The target is a tail fiber assembly protein from Paenibacillus, and the sequence below may be only one domain of it. Proteins of this family are known for helping phage tail fibers fold and assemble. The binder is a 63-residue minibinder. Every structure and binding effect described here was computed, not measured in a lab.

Target sequence: MSKIGPKVYYRKTTGEVIYITSQVESPWAVETTKEQDMGFYPQLKGFDPEQVDVLKLEFDKYTEDFTRAKSYWVNPDTGKLEFAYVDTGESKPDYQAPLTEQVSDLKARQDSTEAALLALMDVTKA

Starting binder: SNKDRRLLYVEITAIKNGEEIIQDFALLVKGAKKLTKEQLKEIVEEMKKEVPGDIISIKIELN

A model of the two together, with the target as the first chain:
């Protein structure tokens, strides 16, 4: 069973998202290459391949982020997808790391703190 | 390898909240160059799961 996540095509220098491919799950599907995508998606035609990059996303991982966000880009300094979740009325969006990643990181820190507390309390020495 | 795979491009048009949306899919299909009707149907059914709204047309291209 193959789970093919979305691919974010963006301009290398600005981080502007050009097109996001659809995801699909199928036992017969194999992911296309950048060259194939740029030849077949109308939205990617006419772009110089050397000026476009692709960020491959895990299947289903950022669906809620895309649903909630007002805008998104790929930060050209980090190569990471960022979202703006609120409309501030300002000309520049307030981009941040995906909320999905932020929640996961907070959970990991909480679990680490709980493990350290349990170890200190010696509750597992029985 | 790529030699045993075909490129499948599918364009699904749907009506969501009274508006027409179009969602595109491009993927390679495993197996012999001759894609069976059953395999194509199953792939398209999976693609339809990713499209919100009421589907009104499906365009399929094989290369």
């Amino acid at each position: 069973m193959s789970k093919i996540g979305p691919k974010v095509y963006y301009r290398k220098t600005t981080g502007e998202v050009i097109y996001i491919t659809s995801q699909v799950e199928s036992p017969w599907a194999v992911e296309t290459t950048k060259e194939q995508d740029m030849g077949f998606y109308p939205q990617l035609k006419g772009f110089d391949p050397e000026q476009v990059d692709v960020l491959k996303l895990e299947f289903d991982k950022y669906t809620e982020d895309f649903t909630r966000a007002k805008s998104y880009w790929v930060n050209p300094d980090t190569g990471k997808l960022e979202f703006a979740y609120v409309d501030t009325g300002e000309s520049k969006p307030d981009y941040q790391a995906p909320l999905t990643e932020q929640v996961s990181d907070l959970k990991a820190r909480q679990d680490s703190t709980e493990a350290a507390l349990l170890a200190l309390m010696d509750v597992t020495k029985a | 390898s790529n030699k045993d795979r075909r490129l499948l491009y599918v364009e699904i048009t749907a009506i969501k909240n009274g508006e027409e949306i179009i969602q595109d899919f491009a993927l390679l299909v495993k197996g012999a160059k001759k894609l069976t009707k059953e395999q194509l149907k199953e792939i398209v059914e999976e693609m339809k799961k990713e499209v919100p709204g009421d589907i009104i047309s499906i365009k399929i291209e094989l290369n």

The site on the target combines a strand (V24, E25, S26), the loop that follows it (P27 to T32) and a helical patch around Q36, F40, P42 and Q43, with Y41 beside it. It is largely greasy and aromatic, with W28, V30, F40 and Y41 exposed, but E25 adds a negative charge and S22, Q23 and S26 offer polar groups.

The binder met this site with its second strand (Q23 to L28), the nearby K30 and one face of its helix (Q39, I43, E46, E50). Its first strand added L7, against the target's F40. Some numbers occur in both chains, so each residue is assigned to its chain where confusion is possible.

### Variant 1: F25→L and K30→Y

The binder's F25, in the second strand, lay against the target's S22. K30, in the loop after that strand, packed on W28 and V30 and shared a backbone-to-backbone hydrogen bond with W28. With both changes, the design is expected to be a much weaker binder, so the starting design stayed the current lead. The model found no dependable placement for either new residue, so there are no contacts from which to explain the drop or divide the blame.

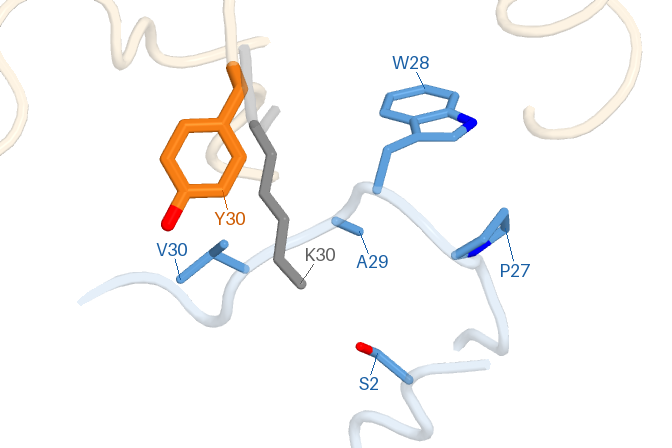
Binder change K30→Y, with the old side chain in gray, the new one in orange, and the target's S2, P27, W28, A29 and V30 in blue. Throughout, dashed lines are the polar contacts of just the one model drawn; the text counts only contacts that most of the models share.

### Variant 2: D24→Y

D24 sat in the binder's second strand, where it packed on the target's Y41, hydrogen-bonded to Q43 and used its backbone to bond S22. Computed binding went up with this single change, and Y24 entered the current lead. The tyrosine packed on Y41, P42 and Q43, although the hydrogen bonds made by D24 were missing from this model. A likely reason is that a large aromatic ring suits this greasy patch better than a small charged group.

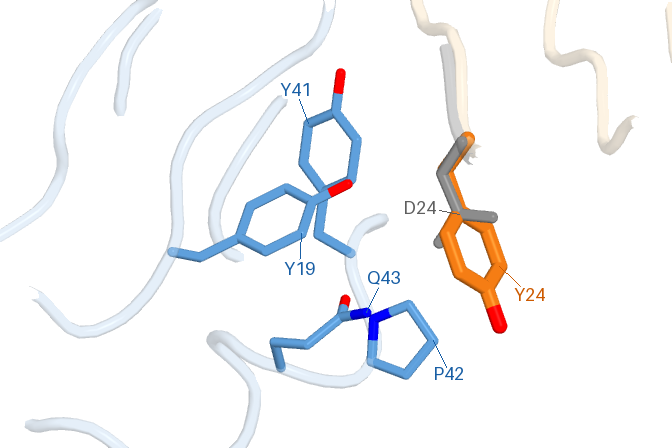
Binder change D24→Y beside the target's Y19, Y41, P42 and Q43.

### Variant 3: Q23→L, L28→F and E42→G

The binder's Q23 hydrogen-bonded to the target's S22. L28 packed on V30, T32 and Q36 while its backbone paired with V30, and E42, on the helix, lay against W28. Predicted binding is far weaker with the three changes together, and the current lead was kept. L23 had only a faint contact with S22, and G42 had no steady one. F28 kept all of L28's contacts. Losing polar contact at 23 and a side chain at 42 may have contributed, but the changes can't be separated.

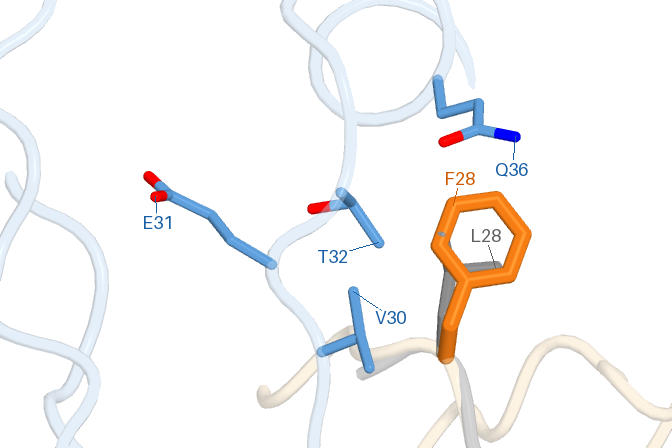
Binder change L28→F near the target's V30, E31, T32 and Q36.

### Variant 4: E50→T

E50, near the end of the binder's helix, packed on the target's Q23 and hydrogen-bonded to it. The predicted effect of this lone change is strongly negative, so E50 stayed in the lead. T50 only grazed Q23, and the hydrogen bond was gone. Threonine is shorter and carries no charge, so it probably could not replace the polar contact that glutamate made.

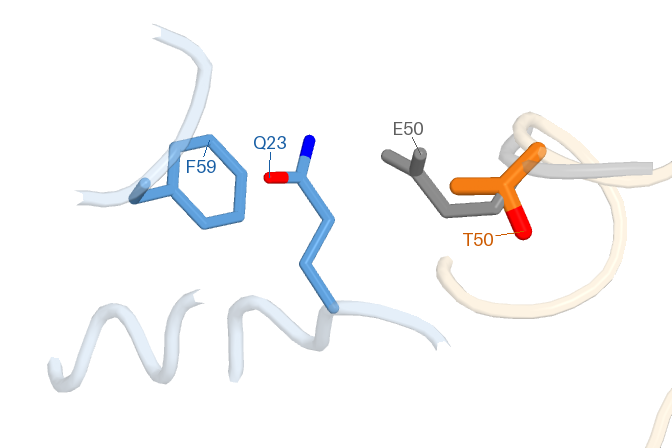
Binder change E50→T, shown with the target's Q23 and F59.

### Variant 5: L27→I and E46→D

L27, in the second strand, packed on the target's V24 and A29. E46, on the helix, sat close to E25, which has the same negative charge. The pair is predicted to bind more tightly, and both changes were carried into the current lead. I27 kept A29 but not V24, while D46 packed on E25 and S26 and hydrogen-bonded to S26. That new polar bond may have helped, though D46 was still acidic and the separate effect of I27 is unknown.

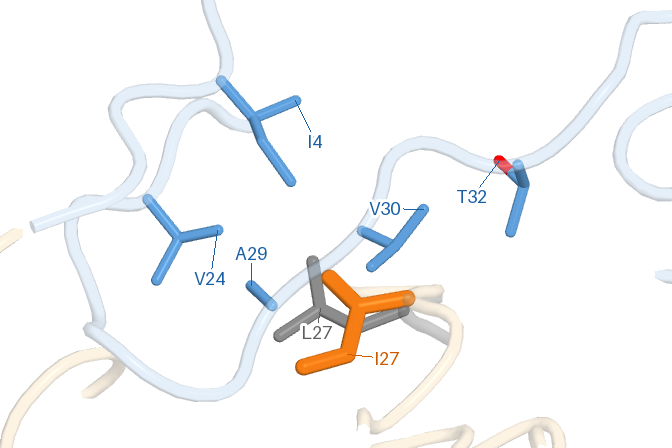
Binder change L27→I among the target's I4, V24, A29, V30 and T32.

### Variant 6: F25→V

Here the binder's F25, still packed on the target's S22, was changed alone. Computed binding went down sharply, and the lead kept its phenylalanine. V25 made only loose contact with S22, V24 and Y41. Valine is smaller and has no ring, so it probably filled this spot poorly.

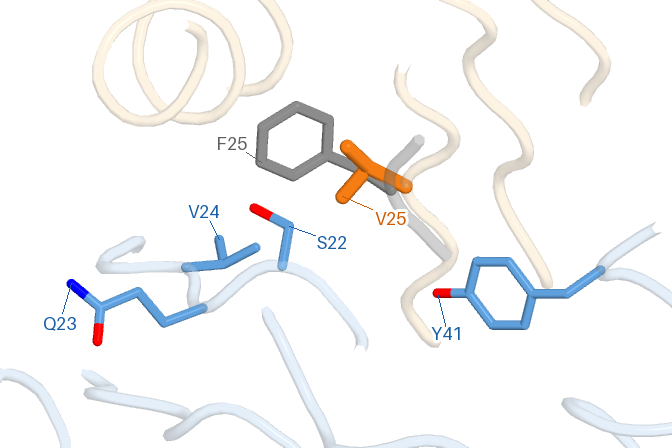
Binder change F25→V with the target's S22, Q23, V24 and Y41.

### Variant 7: R5→K, L28→F and D46→N

R5, in a loop near the start of the binder, packed on the target's V30. L28 covered V30, T32 and Q36, and D46 held E25 and S26. This combination is expected to be a weaker binder, by a plain margin rather than a large one, and the lead did not change. K5 had little hold on V30, while F28 again matched L28's contacts. N46 bonded to the backbone of E25 instead of to S26. Hydrogen bonds from the binder's Y24 to S22 and E42 to W28 also disappeared, so no single change can be blamed.

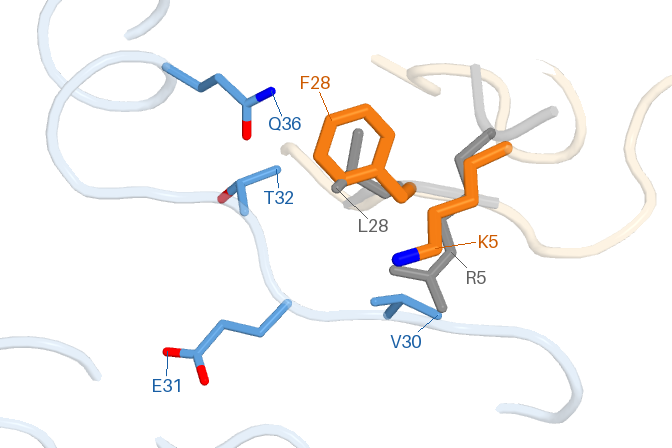
Binder changes L28→F and R5→K near the target's V30, E31, T32 and Q36.

### Variant 8: I43→L and E50→S

I43, on the binder's helix, packed on the target's W28. E50 packed on Q23 and F59 and hydrogen-bonded to Q23. The two changes are predicted to make binding much weaker, and neither was kept. L43 still packed on W28, whereas S50 barely reached Q23 and lost the bond. Serine's small side chain is a plausible cause, in line with E50→T, but this variant does not isolate it.

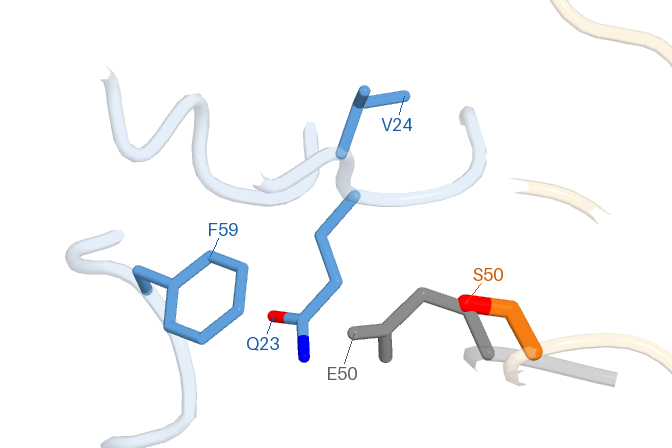
Binder change E50→S, with the target's Q23, V24 and F59.

### Variant 9: A26→S and Q39→N

A26, in the second strand, packed on the target's Y41 and bonded to it through its backbone. Q39, on the helix, packed on W28. Predicted binding was essentially level with the current lead, which was retained. S26 and N39 kept the contacts of the residues they replaced, although E42 lost its hydrogen bond to W28. Both replacements were modest in size and polarity, which may be why so little changed.

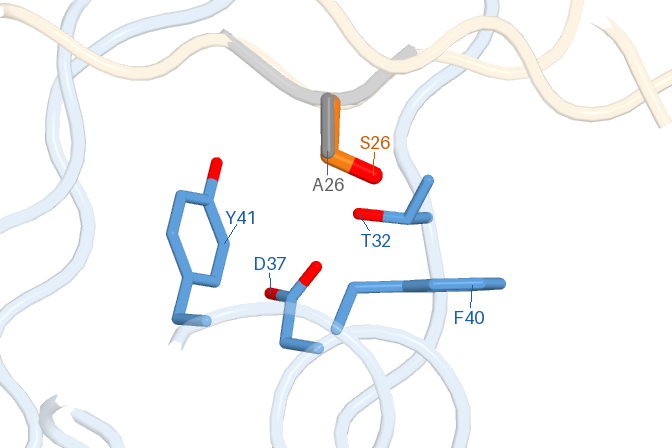
Binder change A26→S near the target's T32, D37, F40 and Y41.

### Variant 10: R5→E, L7→P and V10→A

R5 packed on the target's V30 and L7, in the first strand, on F40. V10, also in that strand, had no steady contact with the target. The trio is expected to be a stronger binder and became the current lead. E5 still packed on V30, P7 lost its hold on F40, and A10 remained out of contact. The binder's A26 picked up F40, but E42's hydrogen bond to W28 was absent. These contacts do not explain the gain, and none of the changes can be credited alone.

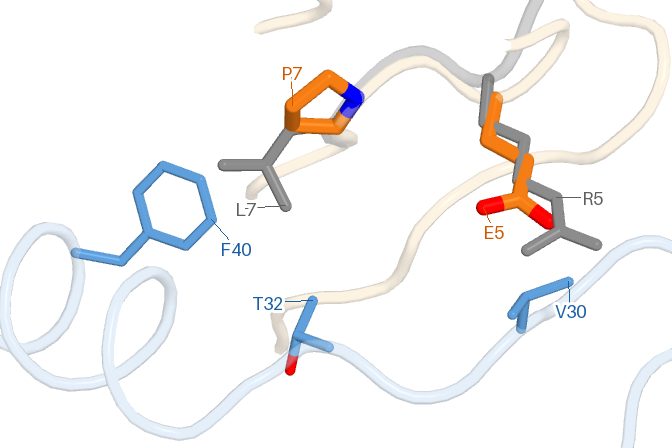
Binder changes L7→P and R5→E around the target's V30, T32 and F40.

### Variant 11: E5→I, L28→H, E42→F and M47→W

E5 packed on the target's V30, L28 on V30 and T32, and E42 on W28. M47, on the helix, made only marginal contact with V24. Computed binding fell by a wide margin, leaving the lead as it was. H28 gained a hydrogen bond to Q36, and F42 spread over M1, S26, P27 and W28. I5 and W47 touched the target only lightly. Meanwhile D46 lost its bond to S26 and Y24 its backbone bond to S22. More contact at 42 evidently did not rescue the whole, but the cause remains unresolved.

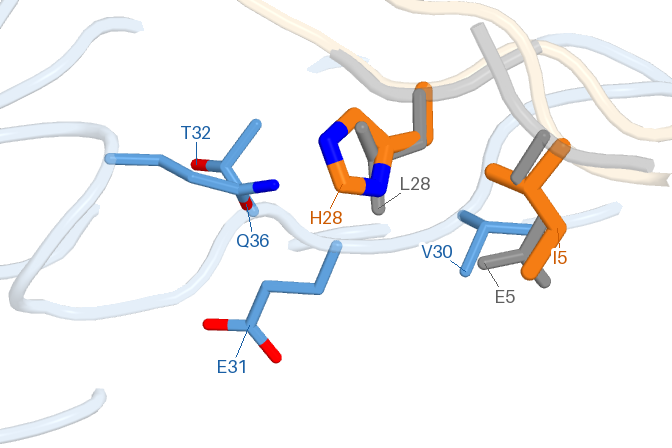
Binder changes L28→H and E5→I by the target's V30, E31, T32 and Q36.

### Variant 12: E5→N, Y9→F, L28→V and D46→R

E5 packed on the target's V30, and Y9, in the first strand, on F40. L28 covered V30 and T32, while D46 packed on E25 and S26 and bonded to S26. Predicted binding is stronger with the four changes together, and all entered the current lead. N5 let go of the target, F9 packed on F40 and Y41, and V28 kept L28's contacts. R46 reached M1, E25 and S26. Its positive charge probably suits the negative E25, but the gain belongs to the set as a whole.

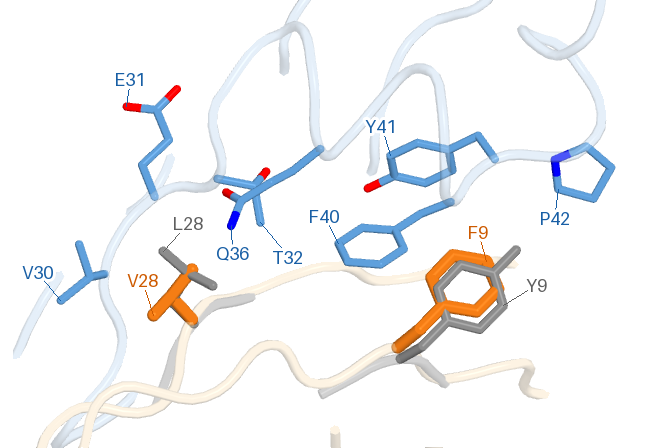
Binder changes L28→V and Y9→F with the target's V30, E31, T32, Q36, F40, Y41 and P42.

### Variant 13: V28→S

V28, in the second strand, packed on the target's V30 and T32 and paired with V30 through its backbone. This one change is predicted to bind far more weakly, so valine stayed. S28 still packed on V30 but lost T32, and its backbone bond moved to the target's W28. Serine is small and polar, so it was probably a poor substitute for a greasy side chain here.

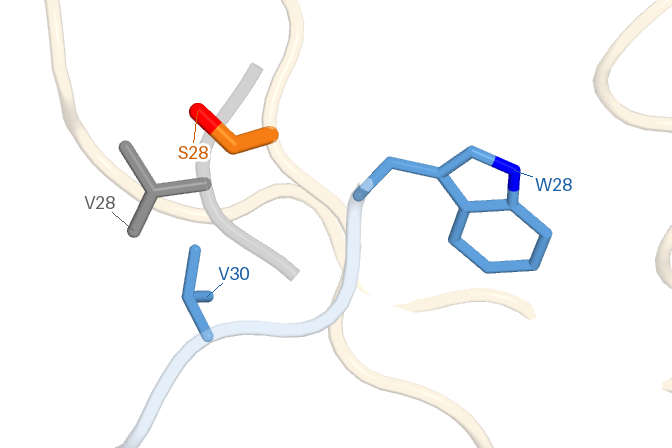
Binder change V28→S near the target's W28 and V30, with the old binder laid onto the new pose.

### Variant 14: V28→I, K30→E and M47→Y

V28 held V30 and T32 of the target, and the binder's K30 packed on W28 and V30 while its backbone bonded to W28. M47 brushed V24. The predicted effect is strongly negative, and the lead stood. As no trustworthy pose emerged for the changed residues, the contacts offer no explanation and don't show which change did the harm.

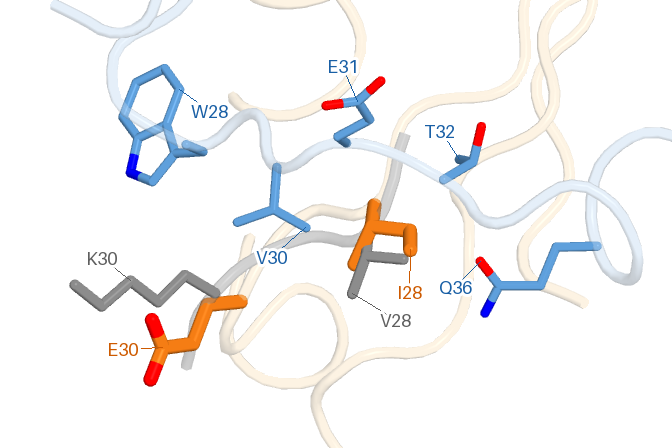
Binder changes V28→I and K30→E beside the target's W28, V30, E31, T32 and Q36.

### Variant 15: I43→F and R46→F

I43 packed on the target's W28, and R46 on M1, E25 and S26. With a phenylalanine at each position, the design is expected to be a much weaker binder, and the lead was unchanged. F43 touched V24 as well as W28, and F46 packed on Q23, V24 and E25. However, backbone bonds from the binder's A26 to Y41 and K30 to W28 were lost. Removing the positive charge beside E25 may have hurt, though the two changes were never separated.

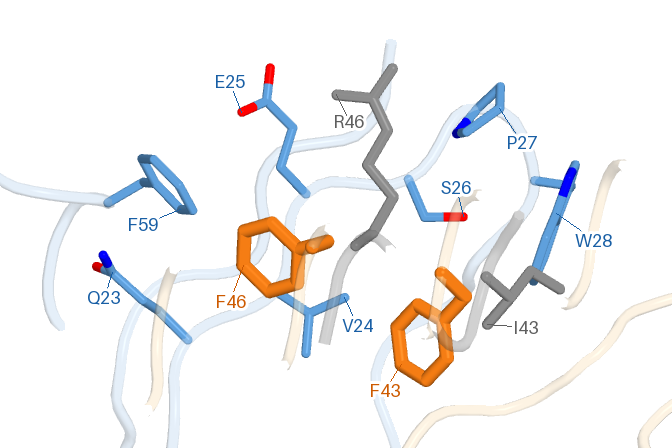
Binder changes R46→F and I43→F among the target's Q23, V24, E25, S26, P27, W28 and F59.

### Variant 16: Y24→I, I43→A and R46→L

Y24 packed on the target's Y41, P42 and Q43, I43 on W28, and R46 on M1, E25 and S26. Together, the changes sent computed binding down steeply, and none was adopted. I24 kept only Y41 from that packing, A43 stayed on W28, and L46 shifted to S26 and W28. Losing the aromatic ring at 24 and the charge at 46 are both plausible causes, but they can't be told apart.

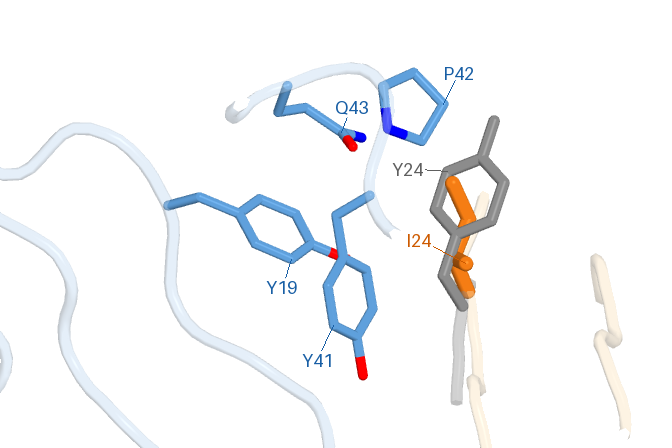
Binder change Y24→I near the target's Y19, Y41, P42 and Q43.

### The best design and what this target wants

The best design overall was the lead set by variant 12, predicted to bind far more tightly than the starting design.

Final binder: SNKDNRPLFAEITAIKNGEEIIQYFAIVVKGAKKLTKEQLKEIVERMKKEVPGDIISIKIELN

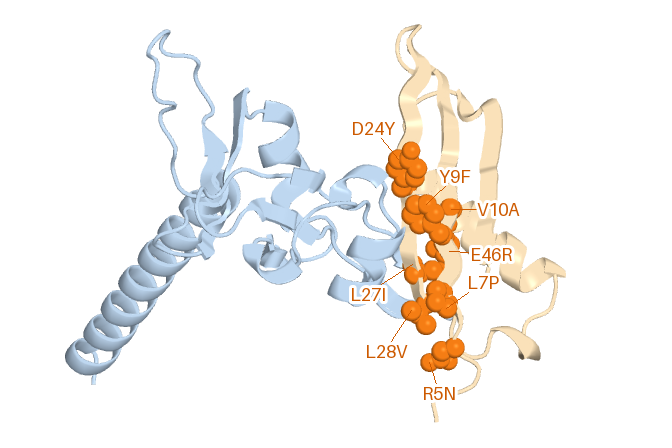
The whole final complex, with the target in pale blue, the binder in pale orange, and side chains that differ from the start as orange spheres.

The predictions favor a second strand with a large aromatic at 24, against the target's Y41, P42 and Q43, and phenylalanine at 25, against S22. Single changes support both. Position 28 wants a greasy side chain over V30 and T32: leucine and valine both served in leads, while serine alone was costly. Phenylalanine, histidine and isoleucine there appeared only in losing combinations, so their own effects are unknown.

On the helix, E50 deserves protection for its polar contact with the target's Q23. Threonine alone was much worse, and serine failed in a pair. Position 46 faces E25 and S26, and seems to favor a polar or charged side chain. Aspartate and then arginine came in with improved sets, while asparagine, phenylalanine and leucine came in with weaker ones. I43 packs on W28, and every set that replaced it lost ground, though never in isolation.

K30 is also best left alone, with the same caution. Positions 26 and 39 tolerated small polar changes, and position 5 seems not to need target contact, since N5 made none in the best design. Above all, avoid shrinking F25, E50 or V28, and don't assume that more contact means better predicted binding: several bulky replacements gained contacts within designs that fell far behind.